# Substitutions in an antibody Fv against an antibiotic biosynthesis monooxygenase

The target is an antibiotic biosynthesis monooxygenase from an Alphaproteobacteria bacterium.

Target sequence: MRSAVSCCLPVSNHELIRRTSMPKTALCVEIPVHPEHRDSFEAELKDHAAKTLSGEAGCLQFDAHCSPEDPNLFFIYEVYADHDAITAHRANPQLARYREATADMVIERRVKEWSVL

Starting Fv, with VH and VL each numbered sequentially: VH: DVQLQESGPSLVKPSQTLSLTCSVTGDSGKGWRWSWIRKFPGNRLEYMGFVFDDGYKSYNPSLKSRISITRDTSKNQYYLDLNSVTTEDTATYYCANNIFSYWGQGTLVTVSA VL: DIVLTQSPATLSVTPGNSVSLSCRASQSDDNDLHWYQQKSHESPRLLIKYVLLPDSGIPSRFSGSGSGTDFTLSINSVETEDFGMYFCQQKKNGMLTFGGGTKLEIK

A model of the two together, with the target as the first chain:
């Protein structure tokens, strides 16, 4: 980044949007699963990701990953417009159905919240 | 549908091992997690641990040194062993599936001299 | 560790009236919170799963709400068969914790 653009030039649309936007929130989720459920869990996770992205305007990103080193470990990166968007996500019955469908597949769910800079 | 039944002794002496069996009947519970929960006098519920069909187990840390949960999938039975019991282990013991939509009827175990 | 605080400890209600039972978690979870009813001499009965989802066969007068650390079980138009104990339960970081319960009794 060049500090030479600081003084008399108009800020870019990107920087102006960042100054006026509410802070985005990211969730980093790790999910180890039982091996016999690994393939079924992947299918449920992909379906959940698609429904969350298409059904929630406040969900800006929902990227599911599997570990190349541990086939039974998944990582999900989710981005929400603000905390109200996370509240809406948590109130969505689709989330509850996904949790019910995967309840016996998941060993645990480790979630950490971050602010997007 | 799925039914769970606890069985075992109703009276155990202090310092002994409490051993209970959960028998599961009905439609398949394969691939499910099977849990033990107890209810103390005074209506306090405590989760004890689970076993998964493949032998994976997780225990409440407060019991980890004394508890063993095992299974025999050929008999569709799940077992609780709690070592070195005291009178404070007197409770009604339940087995249940994951998310606890199915519960056994419970068995009262009294620990007394 | 996670502590679930249920309030009130006892709630007296006249049948036909509506009530709300509170469950507060010491740490925010990922909505892995469930509600159970236990009547005298019976096993616990699952009412509401994952904050919102009624279990099969649960009357529509039971509903759940909340998120984060504050959760509510609502019973519209309480019936006489609803009296008994109500427990919330949370799973977080592999730990399952029950609340201390709310006793729902006739006024």
């Amino acid at each position: 980044m060049r500090s030479a653009v600081s003084c008399c030039l108009p800020v870019s649309n990107h920087e102006l949007i960042r100054r006026t936007s509410m802070p985005k929130t990211a969730l980093c989720v790790e999910i180890p699963v039982h091996p016999e459920h690994r393939d079924s869990f992947e299918a449920e996770l992909k379906d959940h990701a698609a429904k969350t992205l298409s059904g929630e305007a406040g969900c800006l990103q929902f990227d599911a990953h599997c570990s190349p080193e541990d086939p039974n470990l998944f990582f999900i990166y989710e981005v929400y417009a603000d905390h109200d968007a996370i509240t809406a996500h948590r109130a969505n019955p689709q989330l509850a159905r996904y949790r019910e469908a995967t309840a016996d597949m998941v060993i645990e769910r480790r979630v950490k919240e971050w602010s997007v800079l | 549908d799925v039914q769970l039944q606890e069985s075992g002794p109703s009276l155990v002496k202090p310092s002994q091992t409490l051993s209970l069996t959960c028998s599961v009947t009905g439609d398949s519970g394969k691939g499910w997690r099977w849990s033990w929960i107890r209810k103390f006098p005074g209506n306090r519920l405590e989760y004890m641990g689970f076993v998964f069909d493949d032998g994976y187990k997780s225990y409440n840390p407060s019991l980890k040194s004394r508890i063993s949960i095992t299974r025999d999938t050929s008999k569709n039975q799940y077992y609780l062993d709690l070592n070195s019991v005291t009178t404070e282990d007197t409770a009604t013991y339940y087995c249940a599936n994951n998310i606890f939509s199915y519960w056994g009827q419970g068995t009262l175990v009294t620990v007394s001299a | 560790d996670i502590v679930l605080t249920q309030s009130p400890a006892t709630l007296s209600v006249t049948p036909g009236n509506s009530v709300s039972l509170s469950c507060r978690a010491s740490q925010s979870d990922d909505n892995d919170l469930h509600w159970y009813q236990q009547k005298s001499h019976e096993s616990p009965r699952l009412l509401i799963k994952y904050v919102l989802l009624p279990d099969s066969g649960i009357p529509s007068r039971f509903s759940g709400s909340g998120s984060g650390t504050d959760f509510t079980l609502s019973i519209n138009s309480v019936e006489t068969e609803d009296f008994g104990m109500y427990f919330c339960q949370q799973k977080k970081n592999g730990m399952l914790t029950f609340g201390g319960g709310t006793k729902l009794e006739i006024k």

All structures and binding outcomes here come from computation, and none has been measured.

## 1. What does VH I99A do to binding?

Result: It is predicted to bind more weakly than the starting design, which remains the current lead. VH I99, in CDR-H3, only grazes target A103, and the alanine mutant cannot be placed reliably. So faint a contact hardly explains the loss; isoleucine may instead support the loop's shape.

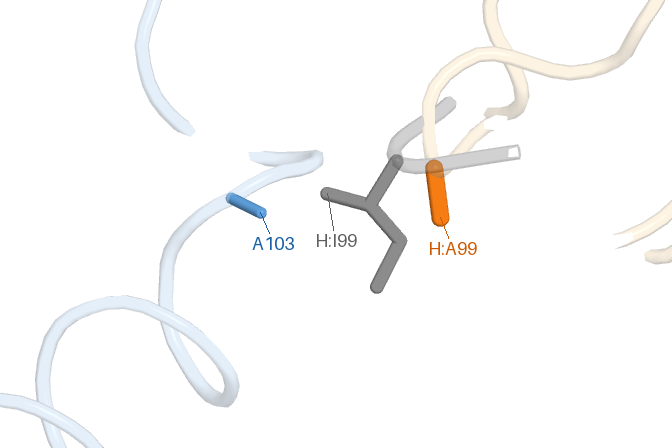
VH I99A near target A103, with the old side chain gray, the new one orange and the target blue. In every panel, a dashed line is a polar contact in that particular model; the text follows the consensus of the predictions, so the two can differ.

## 2. How does VL N93I + VL G94E fare?

Result: The pair is predicted to impair binding severely and is dropped. Both original CDR-L3 residues just brush target E108, and the mutant's position is uncertain. Added bulk or a new negative charge near E108 could be responsible, but their effects cannot be separated.

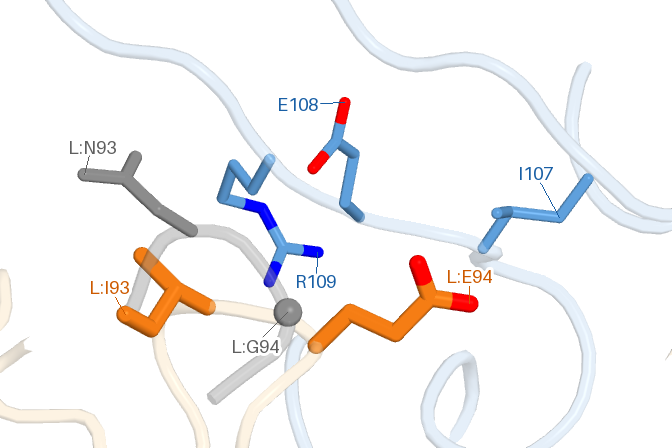
VL N93I + VL G94E near target I107, E108 and R109.

## 3. What happens with VH W32L + VH F52L?

Result: This mutant is predicted to bind more weakly and is not kept. In CDR-H1, VH W32 rests against target D104, while leucine makes no lasting contact. In CDR-H2, VH F52 covers target H34, E36 and H37, while leucine reaches only H34. VH R33 gains a salt bridge to target D104, but hydrogen bonds to H37, A103 and V106 disappear, suggesting that the smaller side chains loosen the fit.

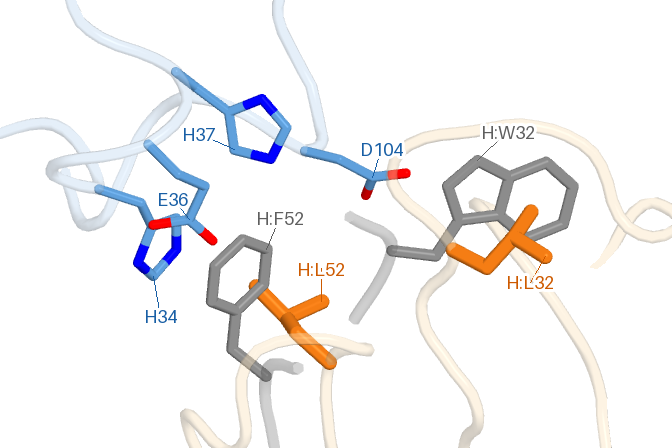
VH W32L + VH F52L with target H34, E36, H37 and D104.

## 4. What is the effect of VL D30L?

Result: The mutant is predicted to bind far more weakly and is discarded. VL D30, in CDR-L1, lies against target R99, forming a salt bridge and a hydrogen bond through its own backbone. With leucine, no dependable binding arrangement emerges. Leucine is similar in size but uncharged, so it probably suits this arginine-rich patch poorly.

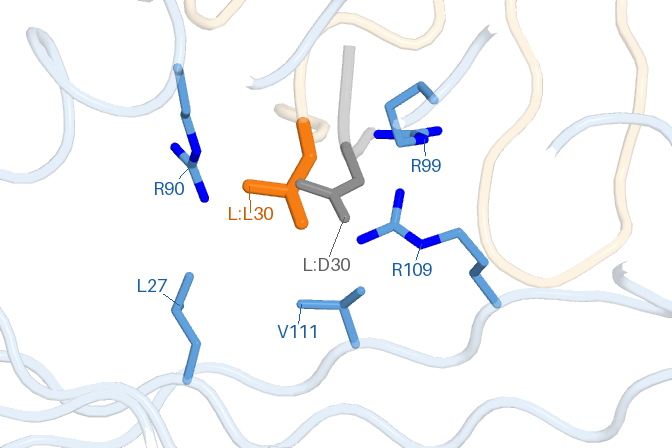
VL D30L among target R90, R99, R109 and V111.

## 5. How does VH F52Y + VL N93V compare?

Result: Binding is predicted to be much weaker, so the current lead stands. Tyrosine adds a hydroxyl to the ring that meets target H34, E36 and H37, and valine replaces a polar residue at the fringe of target E108. The mutant's placement is too doubtful to show which matters.

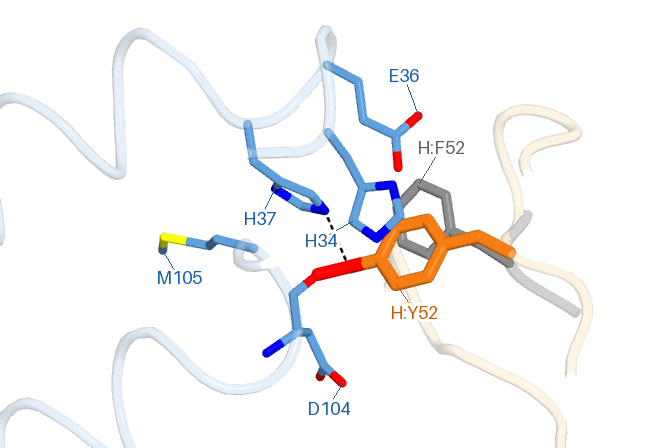
VH F52Y beside target H34, E36, H37 and D104.

## 6. What follows from VL D30E + VL N93H?

Result: The pair is predicted to impair binding and is set aside. Glutamate keeps the charge that VL D30 offers target R99 but extends it by one carbon, while histidine puts a ring near target E108. The model cannot position this mutant with confidence. Reach may matter as well as charge at VL 30, although the histidine could equally be the cause.

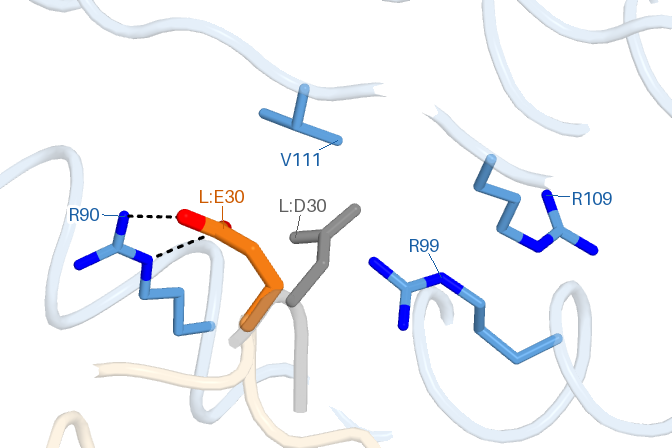
VL D30E with target R90, R99 and R109.

## 7. What does VH F52L + VL D29I do?

Result: It is predicted to bind far more weakly, and the starting design stays ahead. The mutant loses both the ring against target H34, E36 and H37 and a CDR-L1 acid that skims target R90. Either loss might hurt, but with no trustworthy model of the complex the cause stays open.

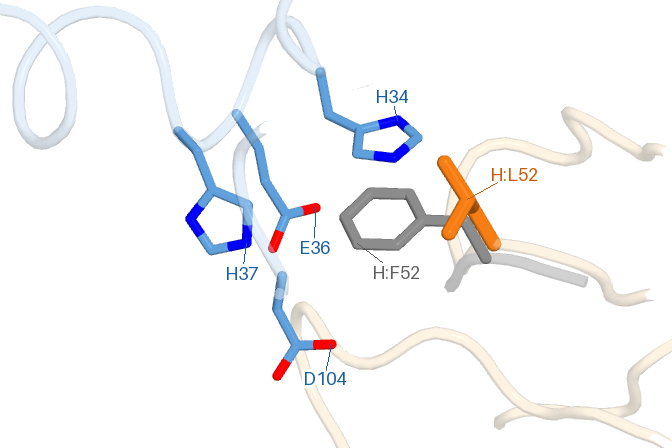
VH F52L near target H34, E36, H37 and D104.

## 8. How does VH F52K + VL N31D fare?

Result: This mutant is predicted to bind far more tightly and becomes the current lead. VH K52 trades the ring's contacts for a salt bridge to target D104. VL N31, in CDR-L1, touched target R90 and hydrogen-bonded to its backbone; aspartate forms a salt bridge with it instead.

The Fv shifts on the target. VH R33 also pairs with target D104, and VL L52 settles against target R90, while hydrogen bonds to H37, D104 and V106 are lost. Matching charges at both sites probably drives the gain, though neither substitution can be credited alone.

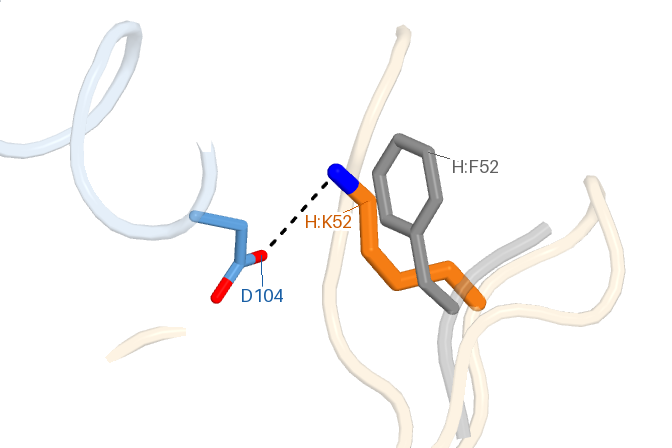
VH F52K with target D104, the earlier binder superimposed on the mutant's pose.

## 9. What changes with VH F100Y?

Result: Predicted binding is about the same, and the current lead is retained. Neither ring at this CDR-H3 position makes lasting contact with the target, so the added hydroxyl apparently has nothing there to engage.

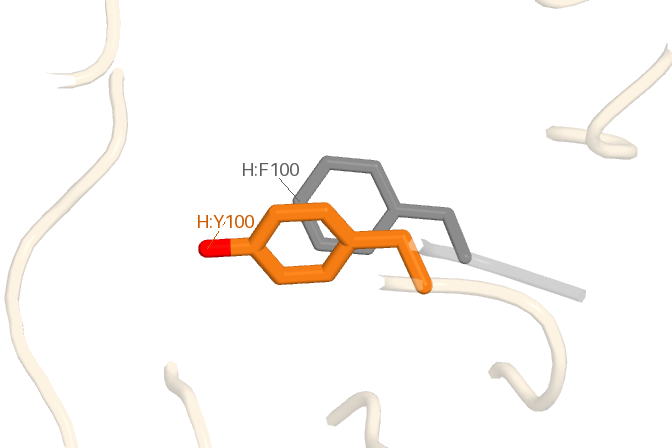
VH F100Y, with no target residue close enough to draw.

## 10. What is the effect of VH W32L + VL N93I?

Result: The pair is predicted to impair binding and is not carried forward. In the current lead, neither original residue touches the target consistently. VH L32 does not either, while VL I93 gains a hydrophobic contact with target V106. The contacts do not explain the decline.

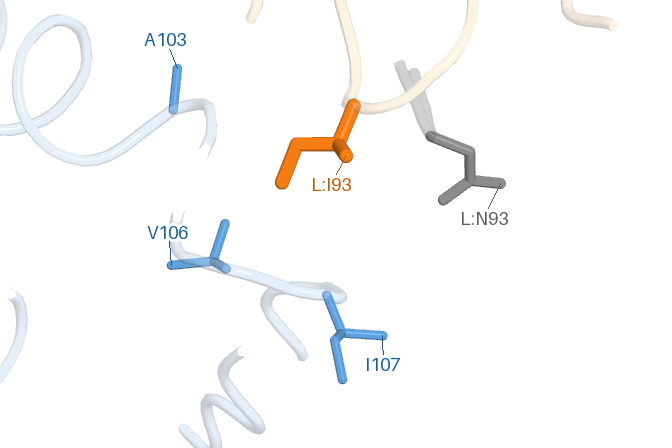
VL N93I near target A103, V106 and I107, the earlier binder superimposed on the mutant's pose.

## 11. What happens with VL L53H?

Result: This substitution is predicted to improve binding and joins the current lead. Leucine at this CDR-L2 position rests on target P93. Histidine lies against target A91, N92 and A96 and hydrogen-bonds to the backbone of R90, which a leucine side chain cannot do. VL Y50 also regains a hydrogen bond to the target R99 backbone. These gains appear to outweigh losing the contacts of VH K52 and VH Y56 with target D104.

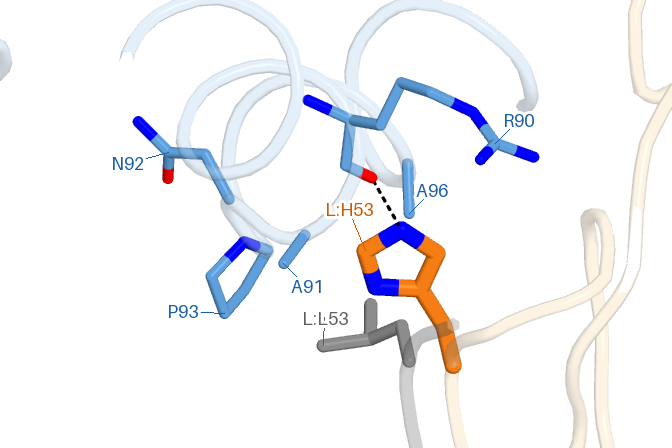
VL L53H against target R90, A91, N92, P93 and A96.

## 12. How does VH N98T + VL D31I compare?

Result: The mutant is predicted to bind more weakly and is dropped. In CDR-H3, VH T98 hydrogen-bonds to target D104, where asparagine currently has no stable contact. VL I31 nestles against target R90, L95 and R99 but gives up the salt bridge to R90. VL D30 also loses its bonds to target R99 and R109, and VL G66 its backbone hydrogen bond to R90. Disrupting this polar network plausibly costs more than the new contacts return.

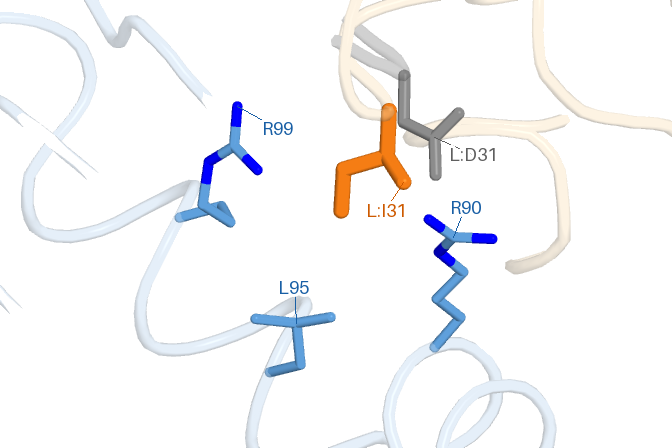
VL D31I with target R90, L95 and R99.

## 13. What follows from VH K52Y + VL K49M?

Result: Weaker binding is predicted, so both lysines stay. VH K52 only lightly touches target H37 and D104, whereas tyrosine lies against H34 and D104. Framework residue VL K49 forms a salt bridge with target E100, which methionine merely touches. VL D32 gains a salt bridge to target R99, but VL D55 now sits close to the like-charged E100, and VL Y50 slips off A96 and E100. Removing positive charge from this acidic surface is a likely cause.

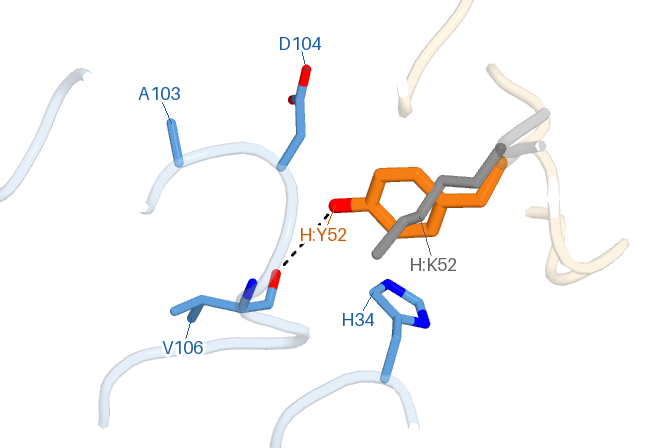
VH K52Y near target H34, D104 and V106, the earlier binder superimposed on the mutant's pose.

## 14. What does VH D54S + VL G94E do?

Result: It is predicted to bind more tightly and takes over as the current lead. Neither original residue holds a contact with the target. VH S54, in CDR-H2, hydrogen-bonds to target E36, which an aspartate would tend to repel. VL E94 hydrogen-bonds to target H34 and leans on I107. VH N98 also engages target D104, while light-chain contacts with A96 and N92 lapse.

Either substitution may carry the gain. VL G94E was also part of mutant 2, so its effect may depend on the accompanying substitution or on the shifted pose.

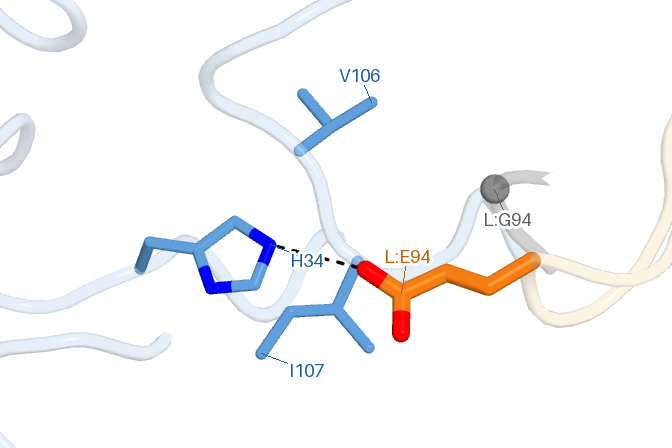
VL G94E with target H34, V106 and I107.

## 15. What is the effect of VL Y50F?

Result: Binding is predicted to be essentially unchanged, and tyrosine stays. Phenylalanine at this CDR-L2 position loses the hydrogen bond to the target R99 backbone but still lies across R99 and E100. The hydroxyl therefore seems to add little.

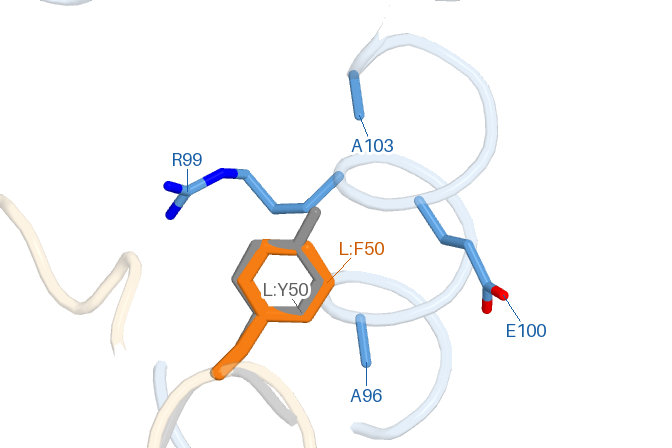
VL Y50F beside target A96, R99, E100 and A103.

## 16. What changes with VH W32N?

Result: The mutant is predicted to bind about as well as the current lead and is not adopted. Both side chains only graze target D104. VH R33 and VH N98 lose hydrogen bonds to that residue at no evident cost. A large ring appears unnecessary here in this pose.

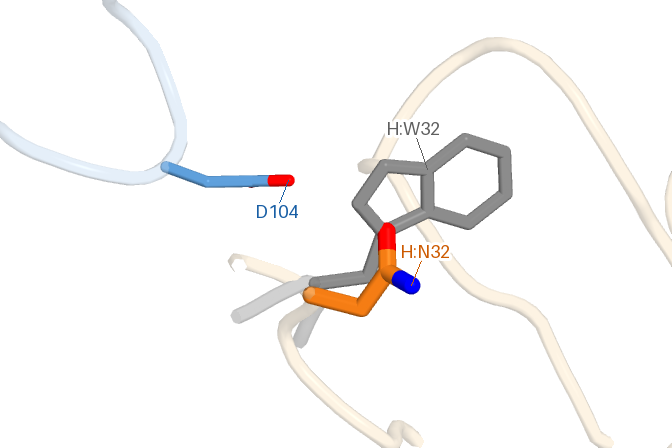
VH W32N near target D104.

## 17. How does VH R33L + VL D31I fare?

Result: The pair is predicted to impair binding and is left out. VH R33, in CDR-H1, forms a salt bridge and a backbone hydrogen bond with target D104 and also bonds to the A103 backbone; leucine only rests against D104. VL I31 again swaps the target R90 salt bridge for contact with R90, L95 and R99, and VL D30 and VL G66 lose their backbone hydrogen bonds. Nonpolar contact seems a poor replacement for these charge pairs, though each one's share is unknown.

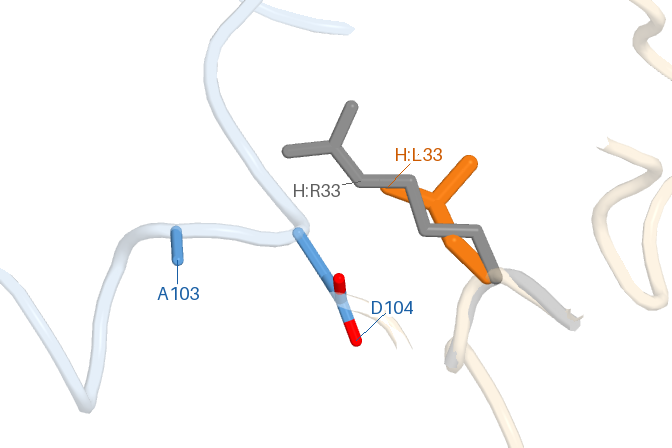
VH R33L with target A103 and D104.

## Which design comes out best?

Mutant 14 is the best overall and is predicted to bind far more tightly than the starting design, with a confidently modelled interface. It carries VH F52K + VH D54S + VL N31D + VL L53H + VL G94E.

Final sequence: VH: DVQLQESGPSLVKPSQTLSLTCSVTGDSGKGWRWSWIRKFPGNRLEYMGFVKDSGYKSYNPSLKSRISITRDTSKNQYYLDLNSVTTEDTATYYCANNIFSYWGQGTLVTVSA VL: DIVLTQSPATLSVTPGNSVSLSCRASQSDDDDLHWYQQKSHESPRLLIKYVLHPDSGIPSRFSGSGSGTDFTLSINSVETEDFGMYFCQQKKNEMLTFGGGTKLEIK

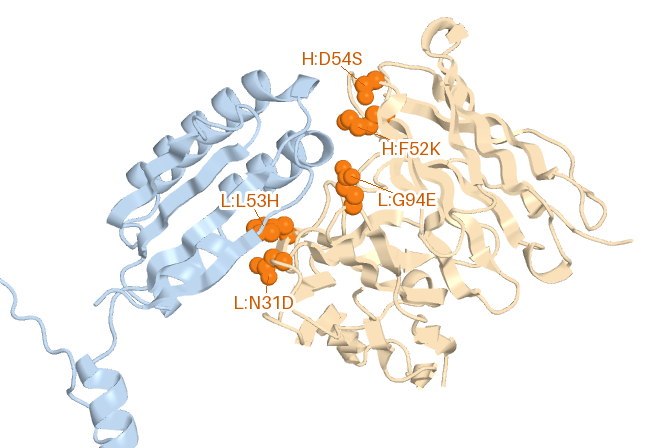
The final complex, with the target pale blue, the binder pale orange and side chains that differ from the start as orange spheres.

## What does this target want from a binder?

The predictions favor charges that complement the target's. On the acidic side, VH R33 pairs with target D104 and VL K49 with target E100, while VH K52 hydrogen-bonds to target H37 and the D104 backbone. On the basic side, they favor aspartate at VL 30 and VL 31, near target R99 and R90.

Around these charges, the preferred design uses side chains that can hydrogen-bond: VL H53 to the target R90 backbone, VH S54 to target E36 and VL E94 to target H34. Of these, only the histidine is tested alone. VL 50 accepts either tyrosine or phenylalanine against target R99 and E100, and VH 99 does better with isoleucine than alanine.

The predictions argue against hydrophobic replacements for the charged residues, even when they add contacts. They also discourage leucine at VH 32, leucine or tyrosine at VH 52, and isoleucine, valine or histidine at VL 93, although each of these appears only alongside another substitution.